Substitutions in a minibinder against bacterial ferritin

Our target is ferritin, an iron-storage protein, from Gammaproteobacteria: MLKPEIATLLNKQVNAEYYASSVYLQLSAWCENAGLEGAALFFRGHSMEERTHMDKIFDYMSECSIPVKIGSIEEPPSEFDTLMDVIQAAYQHELKVTEMINHLAKTAFELQDYTTFNFIEWFIAEQHEEEVLFGKIISKAEMLGFNGQPGQQLHIMDNYLRFIKD

We start from this minibinder of 67 residues: DKSFDDLTAEEKRARFKEFAKRFSPITQAAYDDVERYYEETIGPDGEFDFDAFFQKFLEFLRERRAQ

Modelled complex:
């Protein structure tokens, strides 16, 4: 049985994942303009990955006969001083997505929608992996003493992002 | 149709226990983790905060599923 609260939260989540894709695409564009090819590739790939997250929710809603409604997408933040600021923005964005996923999981449990909870478990694990990934990136920057300034450490971080695996 | 927020702490915990029986061994293990954590850190005199309990369950679940 469909609960209106779950349908509302699923539709918010599908739109949030779509927005997340645009956030990463904008971060990639910033990196391209800054001449940071490795970082640009990393964020471009992550933008496409977020699109697959949106697709999973879209498909689940369709299977449940819940009409998907795609809303307007706000302009993602586009102005940054350094690659370090970009990395931090990505991490903070992932923390916000984790909060939304956890809220949806909790609501599904409270309403005894165990099918939706089972569906959301995948996203719970995925968010853990996302937070670990950005935690590793931030730790690498800290180990290098990287603050975002031009120079050899920026080149090292750019190359690190090019080859880091998700 | 009793709202979850209207449940007593005992009722919330009982429902969580019933929920855990319905899921995969990984989810059940995460539930066992949070029950152990609660007993070890809060004890019998501690006040049951379901939101904190559920959040801790999710932390254990995500760690176990990531392995």
């Amino acid at each position: 049985m469909l609960k209106p609260e779950i349908a509302t939260l699923l539709n918010k989540q599908v739109n949030a994942e779509y927005y997340a894709s645009s956030v990463y695409l904008q971060l990639s564009a910033w990196c391209e303009n800054a001449g940071l090819e490795g970082a640009a590739l990393f964020f471009r790939g992550h933008s496409m990955e977020e699109r697959t997250h949106m697709d999973k929710i879209f498909d689940y809603m369709s299977e449940c006969s819940i009409p998907v409604k795609i809303g307007s997408i706000e302009e993602p933040p586009s102005e940054f001083d350094t690659l370090m600021d970009v990395i931090q923005a990505a991490y903070q964005h992932e923390l916000k997505v984790t909060e939304m996923i956890n809220h949806l999981a909790k609501t599904a449990f409270e309403l005894q929608d165990y099918t939706t909870f089972n569906f959301i478990e995948w996203f719970i694990a995925e968010q853990h992996e996302e937070e670990v990934l950005f935690g590793k990136i931030i730790s690498k920057a800290e180990m290098l003493g990287f603050n975002g300034q031009p120079g050899q450490q920026l080149h090292i971080m750019d190359n690190y992002l090019r080859f880091i695996k998700d | 149709d009793k709202s979850f927020d209207d449940l007593t702490a005992e009722e919330k915990r009982a429902r969580f226990k019933e929920f855990a029986k319905r899921f995969s061994p990984i989810t059940q293990a995460a539930y066992d983790d949070v029950e152990r954590y609660y007993e070890e850190t809060i004890g019998p005199d501690g006040e049951f905060d379901f939101d904190a309990f559920f959040q801790k369950f999710l932390e254990f679940l995500r760690e176990r599923r990531a392995q």

The site is a largely helical surface. At one end, the target offers an aromatic patch of F109, Y114 and F117, bordered by K106 and E110. From there the surface runs past E121 to the nonpolar I124 and A125, and on to H128 and E131.

The binder has three helices. It covers the aromatic patch with phenylalanines, among them F19, F23, F50 and F54, while its R62 and R65 form salt bridges with target E131 and E121, respectively. All structures and binding effects here are computed estimates, which experiments would have to confirm. We build each mutant from the best design so far, the reference, and compare it with that design.

1. F23→W/F54→A in the binder is expected to lower affinity for the target sharply. In the reference, loop residue F23 lies against target Y114, F117 and N118, and F54 in helix 3 covers target A105, K106 and F109. The mutant cannot be placed reliably, so we have no new contacts to read. Alanine may leave a hollow and tryptophan may crowd the loop, but we cannot separate the two.

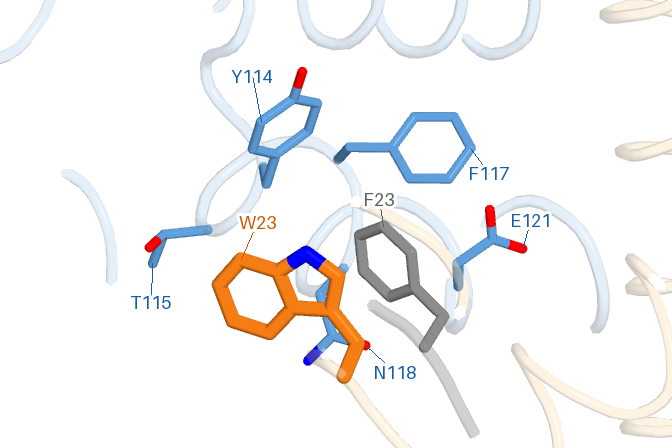
F23→W, with the old side chain in gray, the new one in orange, and target residues including Y114, F117 and N118 in blue. In every panel, a dashed line is a polar contact in that particular model; the text goes by what most predictions agree on, which may be fewer bonds.

2. For F50→M/F54→E/R65→E/A66→I, the model expects binding to fall steeply. All four sit in helix 3, where F50 and F54 meet target K106 and F109, R65 pairs with target E121, and A66 touches target H128. No dependable complex emerges. Plausibly, one glutamate brings charge into a nonpolar contact and the other faces a like charge, though any of the four could contribute.

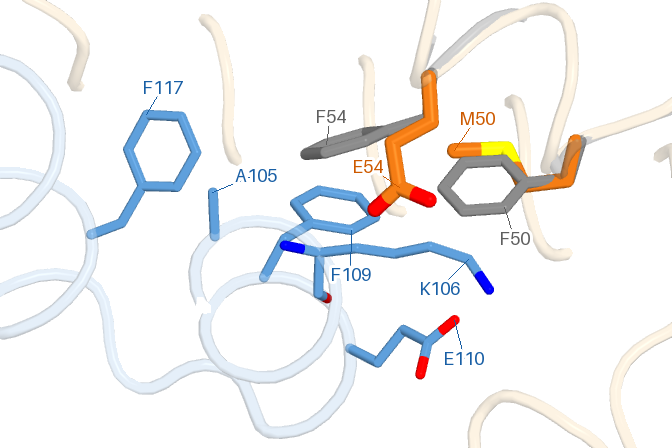
F54→E and F50→M, laid onto the reference pose, near target A105, K106 and F109.

3. With F19→L/R22→K/F54→L/R62→N, the binder is predicted to bind the target far less readily. F19 in helix 1 normally touches all three rings of the target's aromatic patch, R22 leans on target Y114, and R62 reaches target I124, Q127, H128 and E131. The mutant's position is uncertain. Leucines at 19 and 54 may cover the patch less well, and asparagine lacks arginine's reach and charge, but no single cause is isolated.

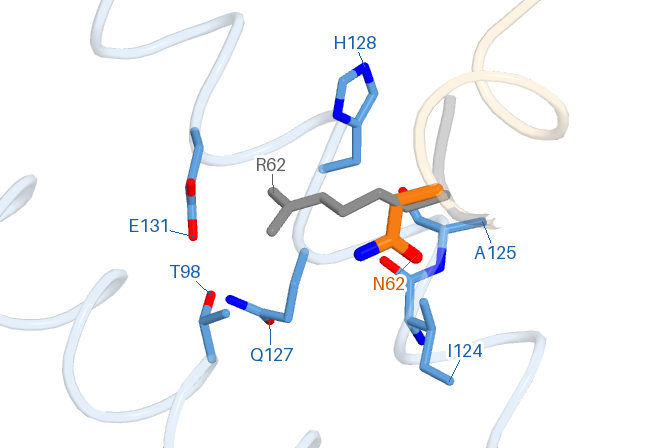
R62→N, laid onto the reference pose, near target I124, Q127, H128 and E131.

4. F23→K/F50→L/L58→V/E63→Y is expected to weaken affinity greatly. In the reference, binder F23 and F50 rest on the aromatic patch, L58 meets target N102, and E63 only grazes target H128. Again we have no trustworthy arrangement to inspect. Adding a charge beside the rings while shrinking two nonpolar side chains could explain the loss, and the starting design remains our reference.

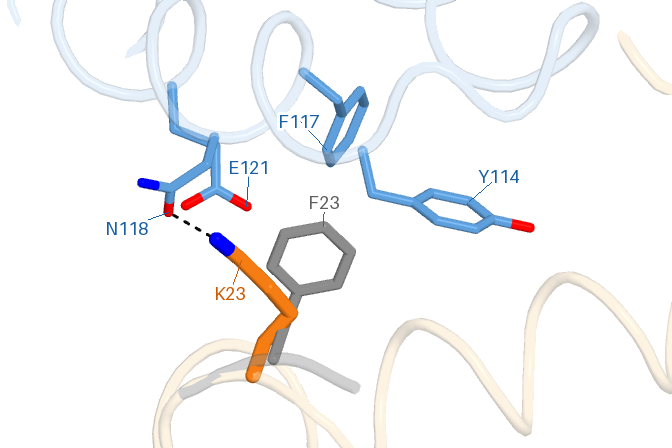
F23→K beside target Y114, F117, N118 and E121.

5. For F23→Q, the model expects binding to rise substantially. Where phenylalanine lies against target Y114, F117 and N118, glutamine merely brushes N118, and binder R22 also loses its contact with Y114. So the contacts do not explain the gain. Perhaps a flexible, neutral, polar side chain suits this loop and lets the neighboring helices settle better. We carry Q23 forward in the new reference.

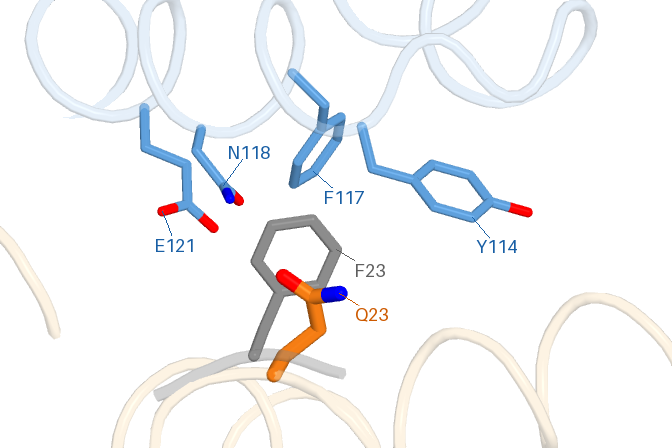
F23→Q beside target Y114, F117, N118 and E121.

6. Given R22→G/R65→L, the binder is predicted to bind more readily. Position 22 has no steady target contact before or after. At 65, the salt bridge with target E121 gives way to leucine nestling against E121, I124 and A125, while binder L61 loses touch with E121. Leucine plausibly suits this partly nonpolar stretch, although the glycine may share the credit. Both substitutions join the reference.

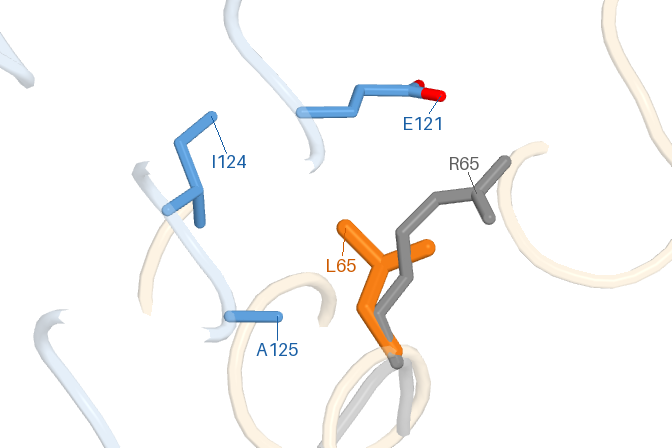
R65→L with target E121, I124 and A125.

7. F19→K/F50→Y/R62→E/L65→V in the binder is expected to lower affinity severely. In the reference, binder F19 and F50 both meet target F109, R62 pairs with target E131, and L65 lies over target I124 and A125. The model finds no convincing placement for the mutant. Lysine among the aromatic rings and glutamate facing E131 are likely liabilities, though neither is tested alone.

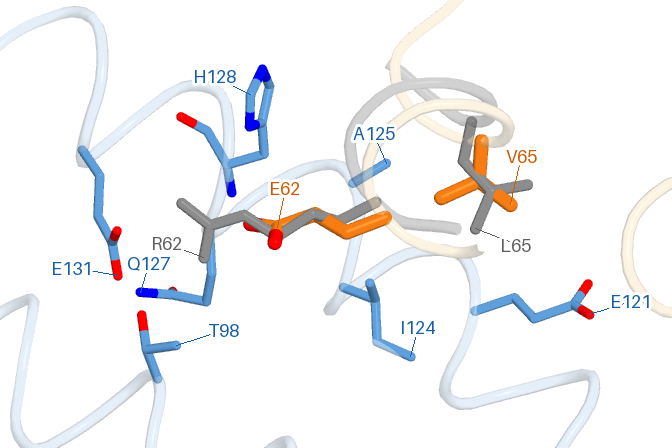
R62→E and L65→V near target E121, I124, A125, H128 and E131.

8. For F19→H/Q23→K/L58→E/E63→D, predicted binding falls a long way. Binder Q23 and E63 only skim the target in the reference, whereas F19 sits on the aromatic patch and L58 against target N102. The new contacts cannot be read with confidence. One reasonable inference is that making both 19 and 58 more polar removes nonpolar surface that the interface relies on.

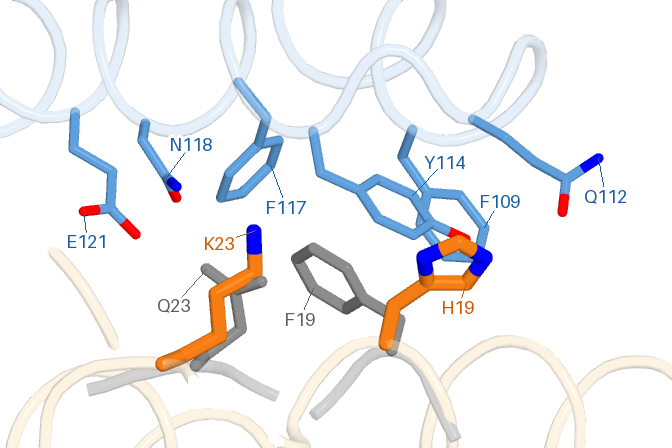
F19→H and Q23→K, laid onto the reference pose, near target F109, Y114, F117 and N118.

9. With T27→K, the binder is modelled as binding less readily. Threonine in helix 2 makes a hydrogen bond to target E121. Lysine makes a salt bridge there instead, hydrogen-bonds to target N118 and lies against target F117. That looks attractive, but binder R15 loses target Q112 and binder F57 loses F117. The longer side chain may win its contacts at its neighbors' expense, and we keep T27.

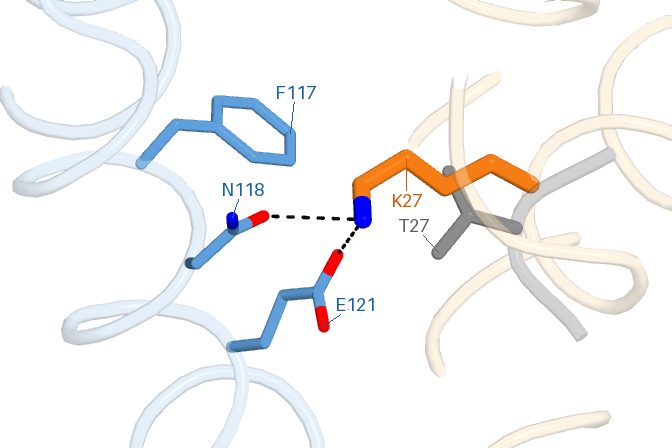
T27→K with target F117, N118 and E121.

10. R15→W is expected to reduce affinity for the target. Arginine in helix 1 rests against Q112 in a target loop. Tryptophan keeps that contact, adds target F109 and hydrogen-bonds to target Y114, while binder D51 stops packing against target K106. These contacts offer no clear reason for the decline, so a busier local interface is not necessarily a better one.

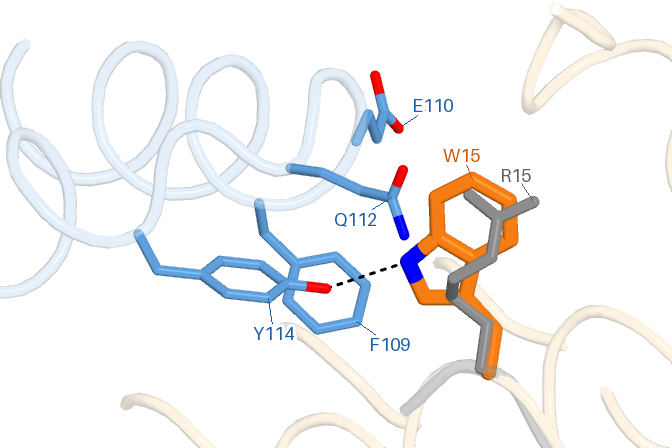
R15→W near target F109, E110, Q112 and Y114.

11. For E63→R, the model expects binding to hold about level. Glutamate in helix 3 hardly reaches target H128, while arginine settles against it. Elsewhere, binder D51 no longer nestles against target K106. The changes may offset each other, or both may matter little. The reference stays as it is, with E63.

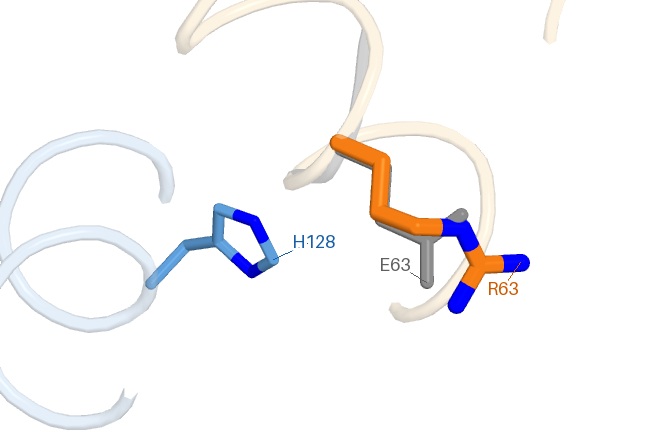
E63→R beside target H128.

12. Carrying L65→W/A66→W, the binder is predicted to bind less readily. At this end of helix 3, W65 retains only target A125 from leucine's contacts with E121, I124 and A125. W66 keeps target H128, gives up A125 and extends to E129 and V132. Binder L61 also comes away from target F117. Two large rings may keep the helix from lying close, and neither is retained.

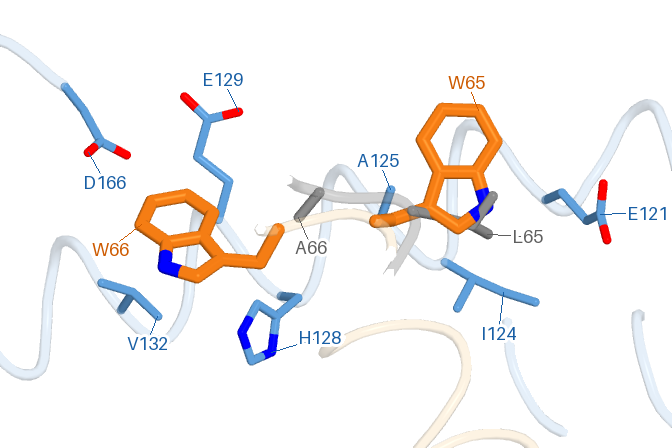
A66→W and L65→W near target I124, A125, H128, E129 and V132.

13. Y37→W/F53→Q/E63→R/R64→K in the binder is expected to raise affinity for the target. Position 37 in helix 2 and positions 53 and 64 in helix 3 make no lasting target contact in either design, while R63 rests on target H128. Binder L58 gains target F117, and F54 loses target A105. Since E63→R alone changes little, the other substitutions probably contribute, perhaps by adjusting how the helices sit together. All four enter the reference.

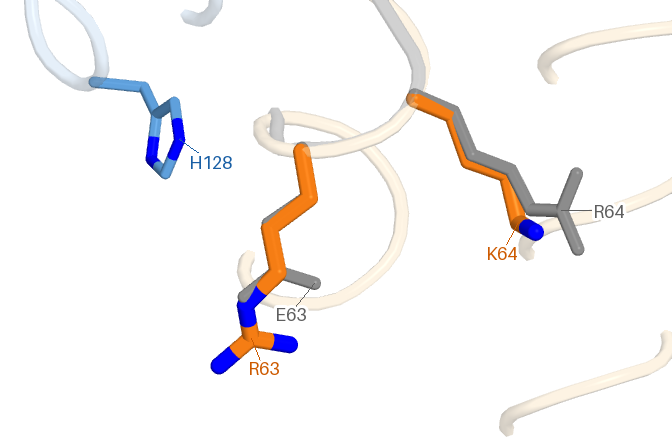
E63→R and R64→K with target H128.

14. For R62→T, the model expects binding to fall. Threonine still touches target I124 and H128, but arginine's hydrogen bond to H128 and salt bridge with target E131 disappear. Binder D51, L58 and R63 also lose packing against target K106, F117 and H128, respectively. This single substitution suggests that length and positive charge matter at 62, which fits the mutants carrying asparagine or glutamate there.

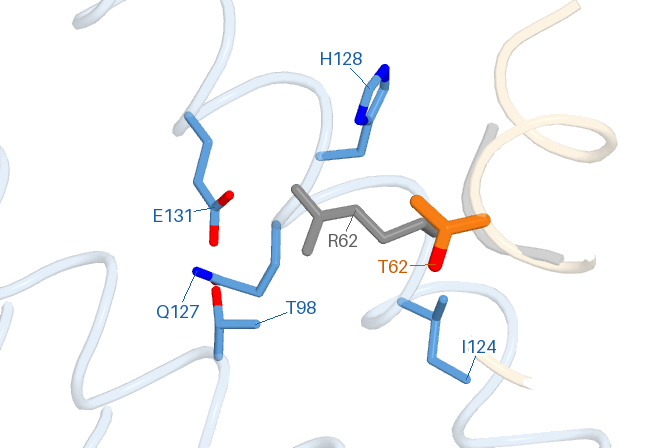
R62→T near target I124, Q127, H128 and E131.

15. With Q23→F/E35→D/A52→E/L65→R, the binder is expected to bind much less readily. F23 again presses on target Y114, F117 and N118, as well as E121, and R65 recovers its salt bridge with E121 but loses leucine's contact with target I124. Binder positions 35 and 52 have no steady target contact either way. The reversals at 23 and 65 are the natural suspects given mutants 5 and 6, although this combination isolates neither.

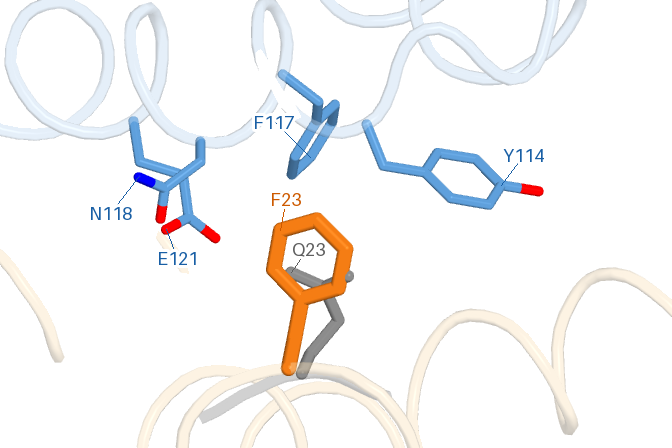
Q23→F beside target Y114, F117, N118 and E121.

16. L58→Y is expected to lower affinity for the target. Leucine in helix 3 spans target N102 and F117, whereas tyrosine keeps N102 and trades F117 for I124. Nearby, binder F54 picks up F117 and Q55 hydrogen-bonds to N102, while D51 loses its packing with target K106. The bulkier ring may shift the helix into a less favorable position, so L58 stays.

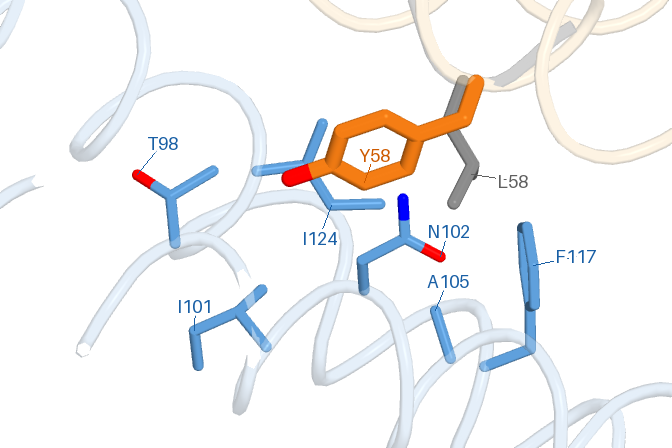
L58→Y near target N102, A105, F117 and I124.

The best design overall is mutant 13: DKSFDDLTAEEKRARFKEFAKGQSPITQAAYDDVERWYEETIGPDGEFDFDAQFQKFLEFLRRKLAQ

It carries R22→G/F23→Q/Y37→W/F53→Q/E63→R/R64→K/R65→L. Its interface is modelled with confidence, and it is predicted to bind far better than the starting design.

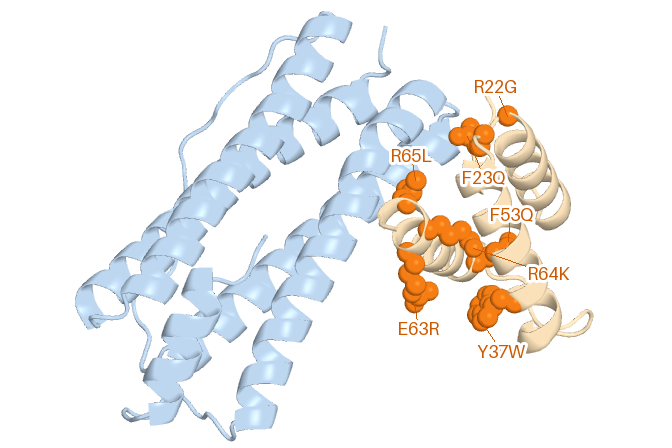
The whole final complex, with the target in pale blue, the binder in pale orange, and side chains that differ from the start as orange spheres.

So what does this target want from a binder? The predictions favor a nonpolar face over its aromatic patch. Binder F4, F16, F19, F50 and F54 gather around target F109, while F19, F57, L58 and L61 meet target F117. Every mutant that alters 19, 50 or 54 fares much worse, although always with other substitutions present. At 58, leucine is preferred to tyrosine.

Around that face, the predictions favor arginine at binder position 62 to reach target H128 and E131, a small hydrogen-bonding threonine at 27 for target E121, and arginine over tryptophan at 15. The clearest single gain comes from neutral, polar glutamine in place of phenylalanine at 23. Leucine at 65, over target I124 and A125, and the changes at 22, 37, 53, 63 and 64 are supported only as parts of combinations.

The predictions argue against charges in the nonpolar face, a short or acidic side chain at 62, and paired bulky rings at 65 and 66. They also caution against choosing a substitution just for the contacts it adds, because here a larger side chain often gains its own contacts while other binder residues lose theirs.